Engineer: The target is a DNA alkylation repair enzyme from Pontibacter, possibly just one domain of it. The site spans several helices and neighbouring loops, and our design is a three-helix minibinder of 66 residues.

Target: MEEEELLQKLSQPLGKLQIQELAAKTNSGKLSVQQLLVFSSSPKDRSVAFRAAWVLEYVAYTFPKQFLPYLPAFVDKLPAQHNQSCQRHYSKILMCCANPDANPLYKAAWRALPDREPVVETMFEWLINPRTPVAVKVNCLDVLVYLQPEFPWVKDELLAQTEFLMKDGSPAMLSRGKRILKRFFPRNGR

Starting binder: MDVDQALGFITRVLAAGNPSDKSLDFLAALLNKVIRYVRNGGRLDREDDRQDERDRERYARERERR

The predicted pose of the binder on its target:
Amino acid sequence: MEEEELLQKLSQPLGKLQIQELAAKTNSGKLSVQQLLVFSSSPKDRSVAFRAAWVLEYVAYTFPKQFLPYLPAFVDKLPAQHNQSCQRHYSKILMCCANPDANPLYKAAWRALPDREPVVETMFEWLINPRTPVAVKVNCLDVLVYLQPEFPWVKDELLAQTEFLMKDGSPAMLSRGKRILKRFFPRNGR
Amino acid sequence: MDVDQALGFITRVLAAGNPSDKSLDFLAALLNKVIRYVRNGGRLDREDDRQDERDRERYARERERR
Repeated sequence: MEEEELLQKLSQPLGKLQIQELAAKTNSGKLSVQQLLVFSSSPKDRSVAFRAAWVLEYVAYTFPKQFLPYLPAFVDKLPAQHNQSCQRHYSKILMCCANPDANPLYKAAWRALPDREPVVETMFEWLINPRTPVAVKVNCLDVLVYLQPEFPWVKDELLAQTEFLMKDGSPAMLSRGKRILKRFFPRNGR
Repeated sequence: MDVDQALGFITRVLAAGNPSDKSLDFLAALLNKVIRYVRNGGRLDREDDRQDERDRERYARERERR
């Protein structure tokens, strides 16, 4: 698929089935994951960036072999992603790649990344921004849960942020926060 | 940027005790971002935040389409 054709398709509202059809084209080699990554990083055309990020999320979850080669480039683009609709999809991709129990295909590639500190930094930056949507914040918390064993300072701050954010009373935040606290404070103690 | 939240974050991580060199590097970078924000009169907040808020409900409806 040529770049102009992809741009035209992403320049209009798309439903779930159309997103899935585009993602499937990456599996057949008819659509470039690299071009989707570039479009999702665009600061100028925010709606194209949103739809590209949504396609990328589906690729990462459904066609991990197609996404794997681009994991380092995806992580490199993470700190510059300021579009909050893209952040939602990017945080979902990170949940997929960083969770050792979700998809074993990502385990080796995730561990092979030269530096995971930018992921930690980005997750906290999104989390402490008051304008970041709750849907993004709950995903950031999950990613930080996966990363905290590697970064000793992260656990205590992750728990502080979880407790702070639960005071807002959002149903999504309360549900995610309770699960996180139960992980670190099980029935038989701390 | 919320200056109070960012400074609170830095304070809590330092007060947690014995931070590693990597943790100190991250906190220094974050503090530098806070200082640049204040130096520029609080104008480093991205105008995109307001655009994101206006677009959020529309994109949520797109995600629910078949």

Analyst: Every structure and outcome here is computed, and nothing is measured. Each candidate is built on, and compared with, the best design so far, which we call the reference. Mutations are always in the binder.

Engineer: What does K22->T do in helix 2?

Analyst: Predicted binding is weaker. The lysine only grazes target D115 and E117, yet the threonine candidate has no reliable placement. A positive charge near those acids may help.

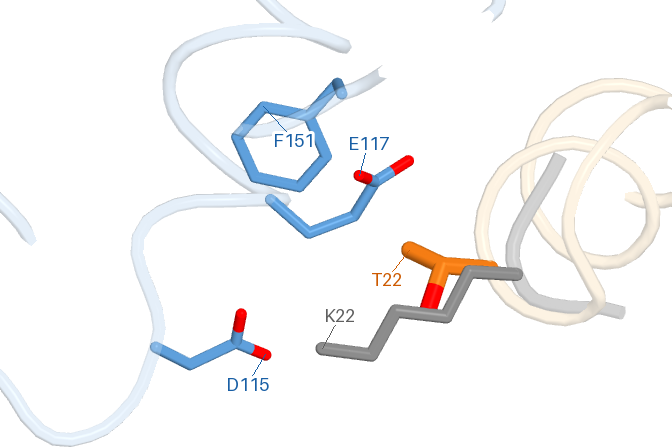
K22->T on the earlier pose, with the old side chain gray, the new one orange, and target D115, E117 and F151 blue. Throughout, dashed lines are the polar contacts of just the one model drawn; only those that persist from model to model count as bonds in the text.

Engineer: And F9->N + F26->N, in helices 1 and 2?

Analyst: This is a poorer predicted binder, with an uncertain pose. Binder F9 lies against target F124, W153 and E157, and binder F26 against target E121. Small polar amides probably cannot replace that ring packing, though the two effects are not separated.

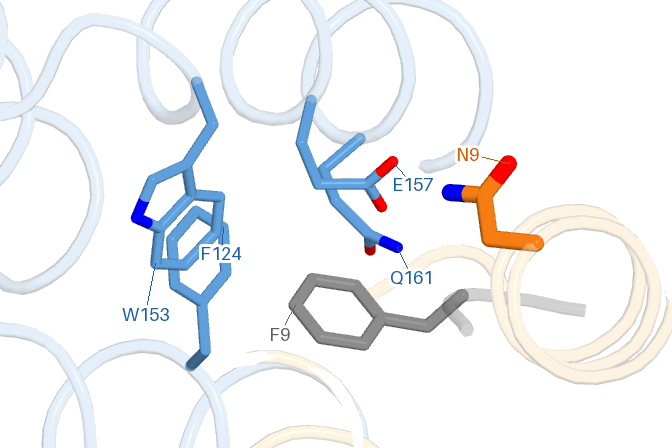
F9->N on the earlier pose, beside target F124, W153, E157 and Q161.

Engineer: How about D2->Y, early in helix 1?

Analyst: The predicted effect is positive, and this becomes the reference. Aspartate touches target P130, while tyrosine reaches I128 as well. A broad ring plausibly suits these nonpolar residues better than a short acid. Binder F9 also gains contact with target I128.

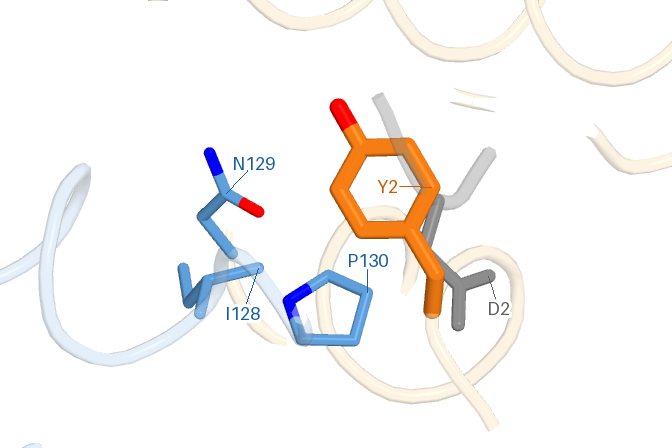
D2->Y with target I128, N129 and P130.

Engineer: What comes of R12->E in the same helix?

Analyst: Predicted binding is far weaker. Arginine forms a salt bridge with target E157, and the glutamate candidate cannot be placed confidently. The reversal likely turns attraction into repulsion.

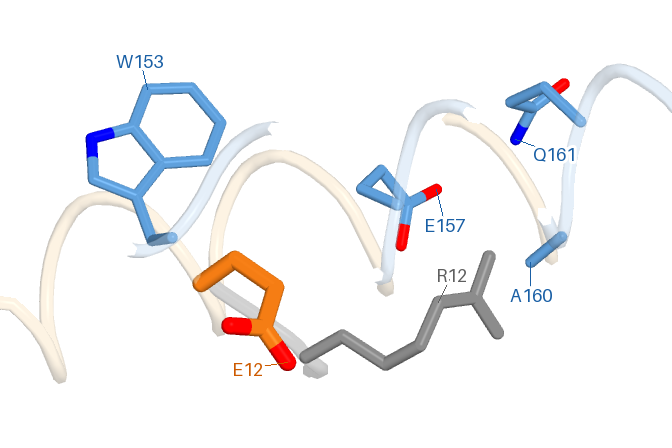
R12->E with target W153, E157, A160 and Q161.

Engineer: Suppose we combine F9->Y + D45->E, the latter in the loop before helix 3.

Analyst: The predicted effect is negative. Tyrosine keeps the phenylalanine's partners, but binder position 45 loses its salt bridge to target R131. Either that loss or a hydroxyl in a largely nonpolar patch could be responsible.

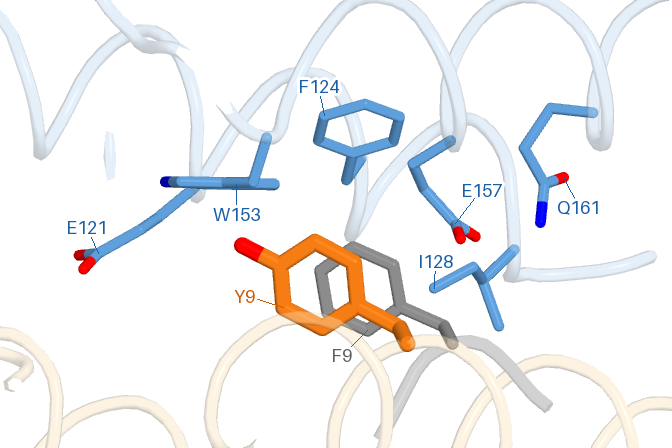
F9->Y among target F124, I128, W153 and E157.

Engineer: What about K33->N in helix 2?

Analyst: It gives a poorer predicted binder. Lysine pairs with the charge of target E125, whereas the shorter, neutral asparagine hardly reaches it. Length and charge may both matter.

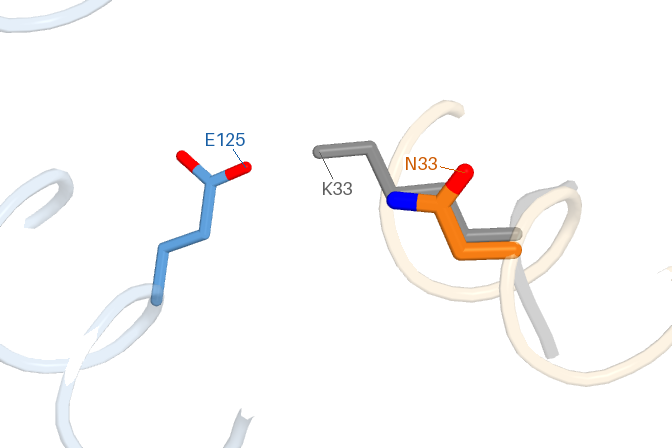
K33->N with target E125.

Engineer: And M1->Y, at the amino terminus?

Analyst: Predicted binding is weaker. Tyrosine retains methionine's contact with target F164, adding packing on P130 and a hydrogen bond to K137. However, binder Q5 stops packing against target Q161, and binder D48 loses its salt bridge to target R46. Those losses may outweigh the local gains.

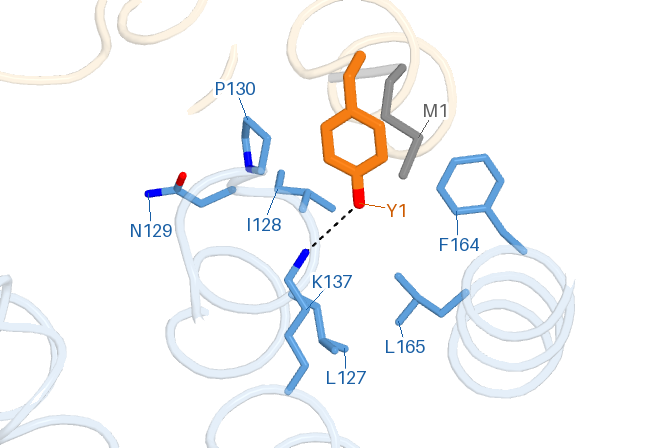
M1->Y near target P130, K137 and F164.

Engineer: How does F26->R + Y59->T fare, in helices 2 and 3?

Analyst: The pair has a negative predicted effect. Binder F26 rests on target E121 and E125; arginine instead bridges to E121 and touches P118, while binder K33 loses its bridge to target E125. Threonine keeps tyrosine's contacts with target F50 and S85, adding a hydrogen bond to S85 but giving up S47. The new polar bonds apparently do not repay the losses, though neither mutation can be blamed alone.

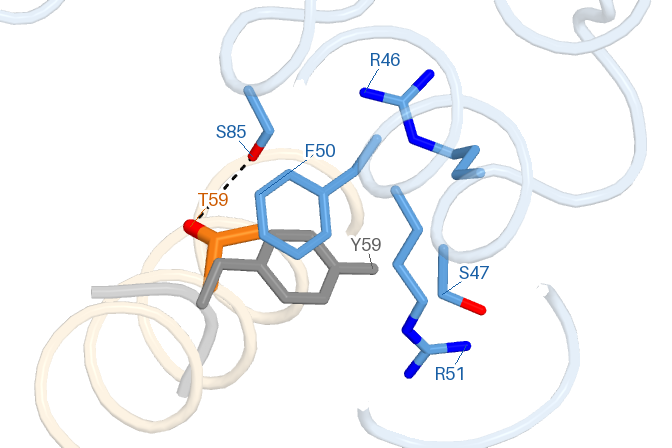
Y59->T near target S47, F50 and S85.

Engineer: What does F9->N do by itself?

Analyst: It makes a far poorer predicted binder, with no dependable pose. The ring sits among target F124, I128, W153 and E157, so this isolated mutation suggests that it is a hydrophobic anchor.

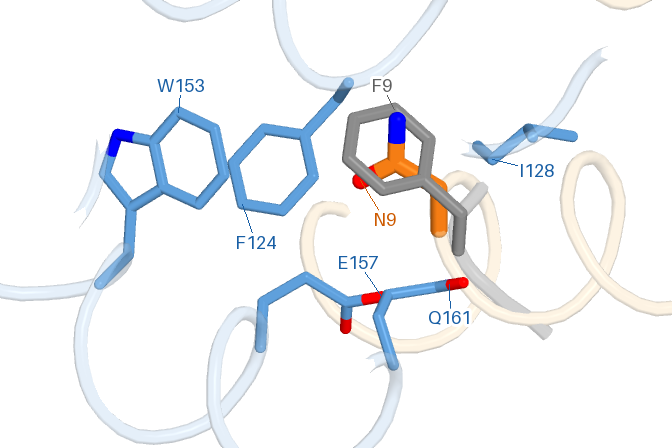
F9->N on the earlier pose, among target F124, I128, W153 and E157.

Engineer: And R12->K + E53->Y, in helices 1 and 3?

Analyst: Predicted binding is much weaker. Lysine touches target E157 and A160 but lacks arginine's salt bridge. Binder E53 bridges to target R131, while tyrosine finds no steady partner. Either lost charge pair could contribute.

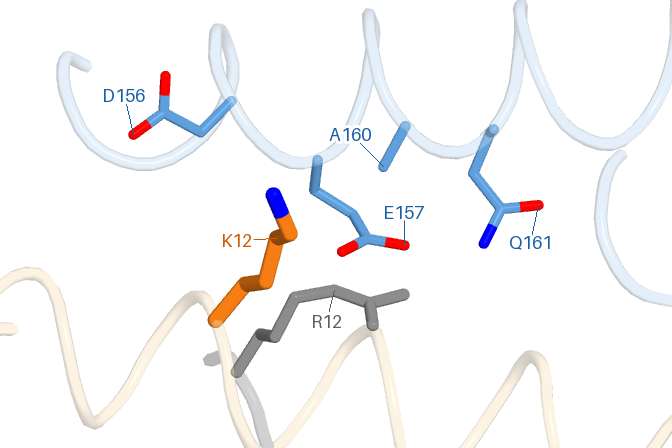
R12->K with target D156, E157, A160 and Q161.

Engineer: What happens with R12->L?

Analyst: The predicted effect is strongly negative, and the pose is uncertain. Leucine cannot pair with target E157 but does not repel it either, suggesting that losing arginine is costly in itself.

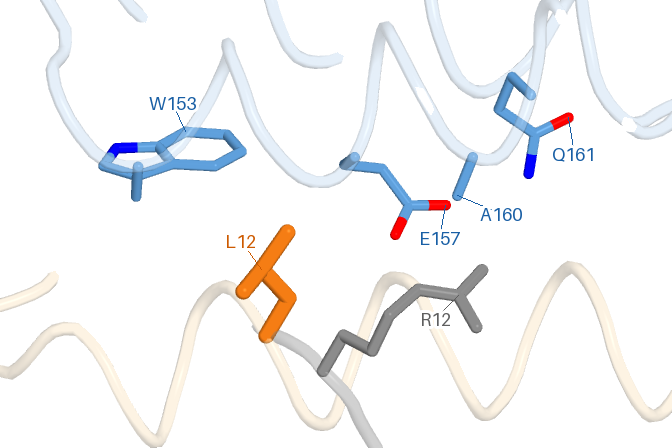
R12->L with target W153, E157, A160 and Q161.

Engineer: How about L44->I, in the loop before helix 3?

Analyst: Predicted binding is about the same, so leucine stays. Both side chains touch target P130, and isoleucine adds R131. The binder shifts, and its D48 and D52 lose salt bridges to target R46, so gains and losses may cancel.

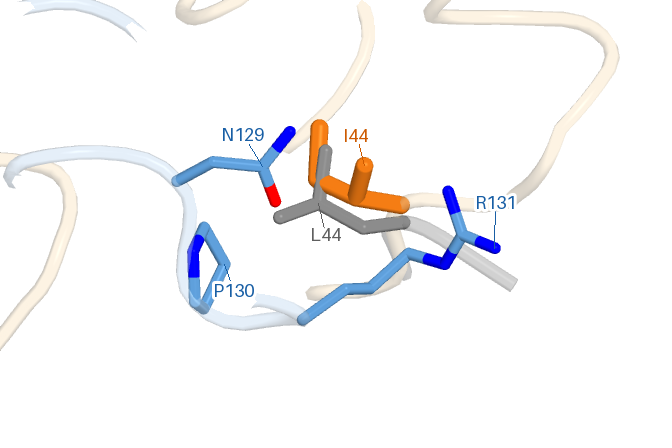
L44->I with target N129, P130 and R131.

Engineer: And Y59->F in helix 3?

Analyst: The predicted effect is roughly neutral, and the reference stands. Either ring lies against target S47, F50 and S85, so the hydroxyl seems to add little.

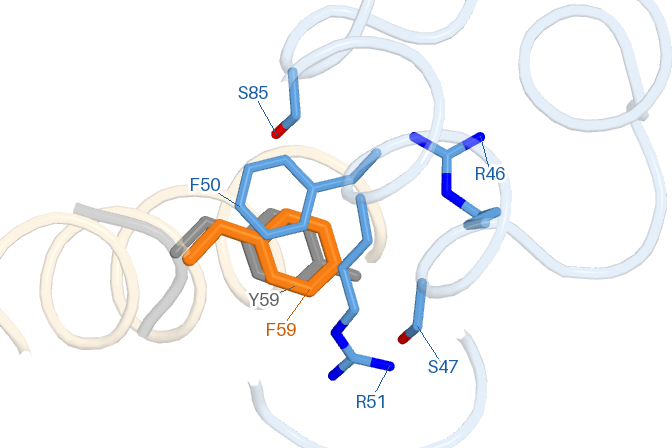
Y59->F near target S47, F50 and S85.

Engineer: What does R65->Y do near the end of that helix?

Analyst: The candidate is a poorer predicted binder. Arginine's backbone hydrogen-bonds to that of target K16, whereas tyrosine only brushes target G15 and K16. A side chain can apparently influence even a backbone contact.

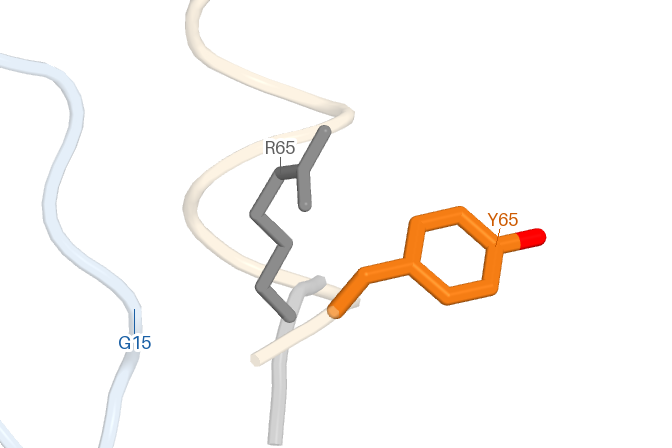
R65->Y with target G15.

Engineer: What about R12->V + L44->V?

Analyst: Predicted binding is far weaker, with no trustworthy placement. In the reference, these positions meet target E157 and P130, respectively. Losing the arginine's salt bridge fits the other results at position 12, but the loop mutation may contribute too.

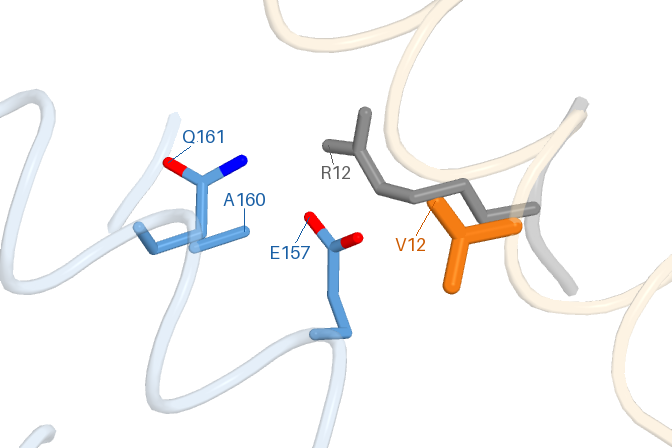
R12->V with target E157, A160 and Q161.

Engineer: How does S23->L fare in helix 2?

Analyst: It is a better predicted binder and becomes the reference. Serine hydrogen-bonds to target E117 and E121, while leucine settles against target W153, which binder F9 also touches. Covering that ring may be worth more than polar bonds that compete with water. Binder S20 also picks up a hydrogen bond to target E117.

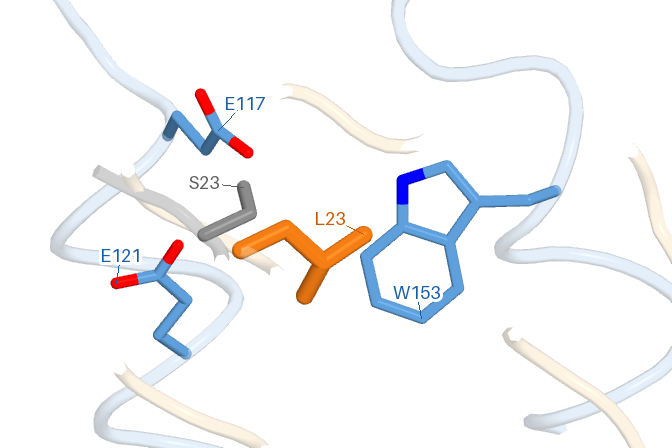
S23->L with target E117, E121 and W153.

Engineer: And D45->T, in the loop before helix 3?

Analyst: The predicted effect is positive, so it is carried forward. In this reference the aspartate has no steady partner, and threonine merely skims target R131. The pose shifts: binder D49 meets target H82, while binder D52 loses its bridge to target R46. These contacts do not clearly explain the gain.

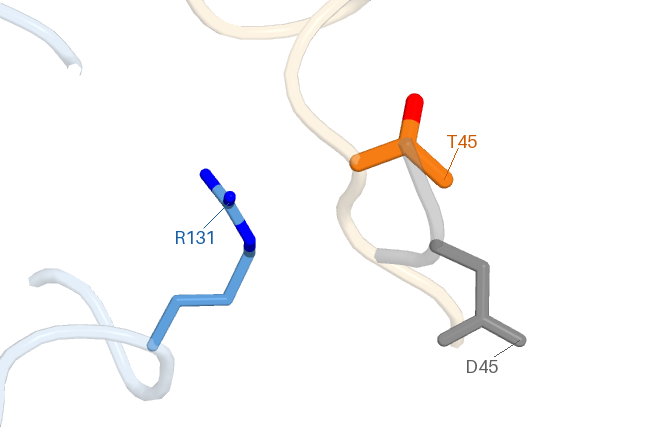
D45->T with target R131.

Engineer: What comes of R46->E + D52->F, both in helix 3?

Analyst: Predicted binding is stronger, and both are kept. Binder R46 sits near the like charges of target R46 and R131; glutamate instead bridges to target R46 and touches H82. Binder D52 faces the acidic target E125, against which phenylalanine now packs. Binder R56 also gains a bridge to target E121. Each mutation plausibly relieves repulsion, but their separate shares are unknown.

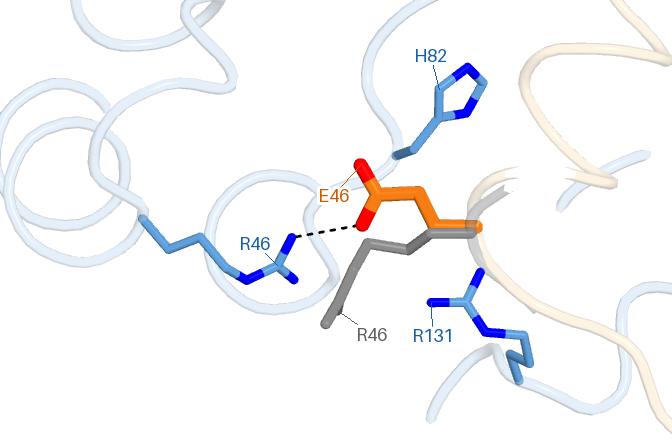
Binder R46->E with target R46, H82 and R131.

Engineer: Which design is best overall?

Analyst: The one carrying D2->Y + S23->L + D45->T + R46->E + D52->F. It is a far better predicted binder than the start, with a confidently modelled interface.

Final binder: MYVDQALGFITRVLAAGNPSDKLLDFLAALLNKVIRYVRNGGRLTEEDDRQFERDRERYARERERR

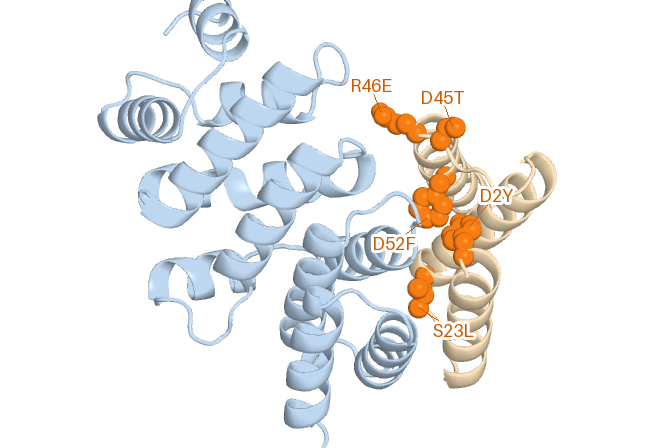
The final complex, with the target pale blue, the binder pale orange, and side chains that differ from the start as orange spheres.

Engineer: So what does this target want from a binder?

Analyst: The predictions favor nonpolar packing flanked by matched charges. Binder F9 supplies a ring for target F124, I128 and W153, binder L23 adds a hydrophobic side chain against that tryptophan, and binder Y2 covers target I128 and P130.

Around that patch, they favor arginine at binder position 12 for target E157, and lysines at 22 and 33 for target D115 and E125. In helix 3, an acid at 46 facing target R46 and a ring at 52 against target E125 are favored as a pair. Threonine at binder position 45 helps for unclear reasons.

They argue against replacing binder R12, putting a small polar residue at 9, swapping those lysines for short neutral residues, or introducing tyrosine at 1 or 65. Extra contacts at one position deserve caution when they come with losses elsewhere.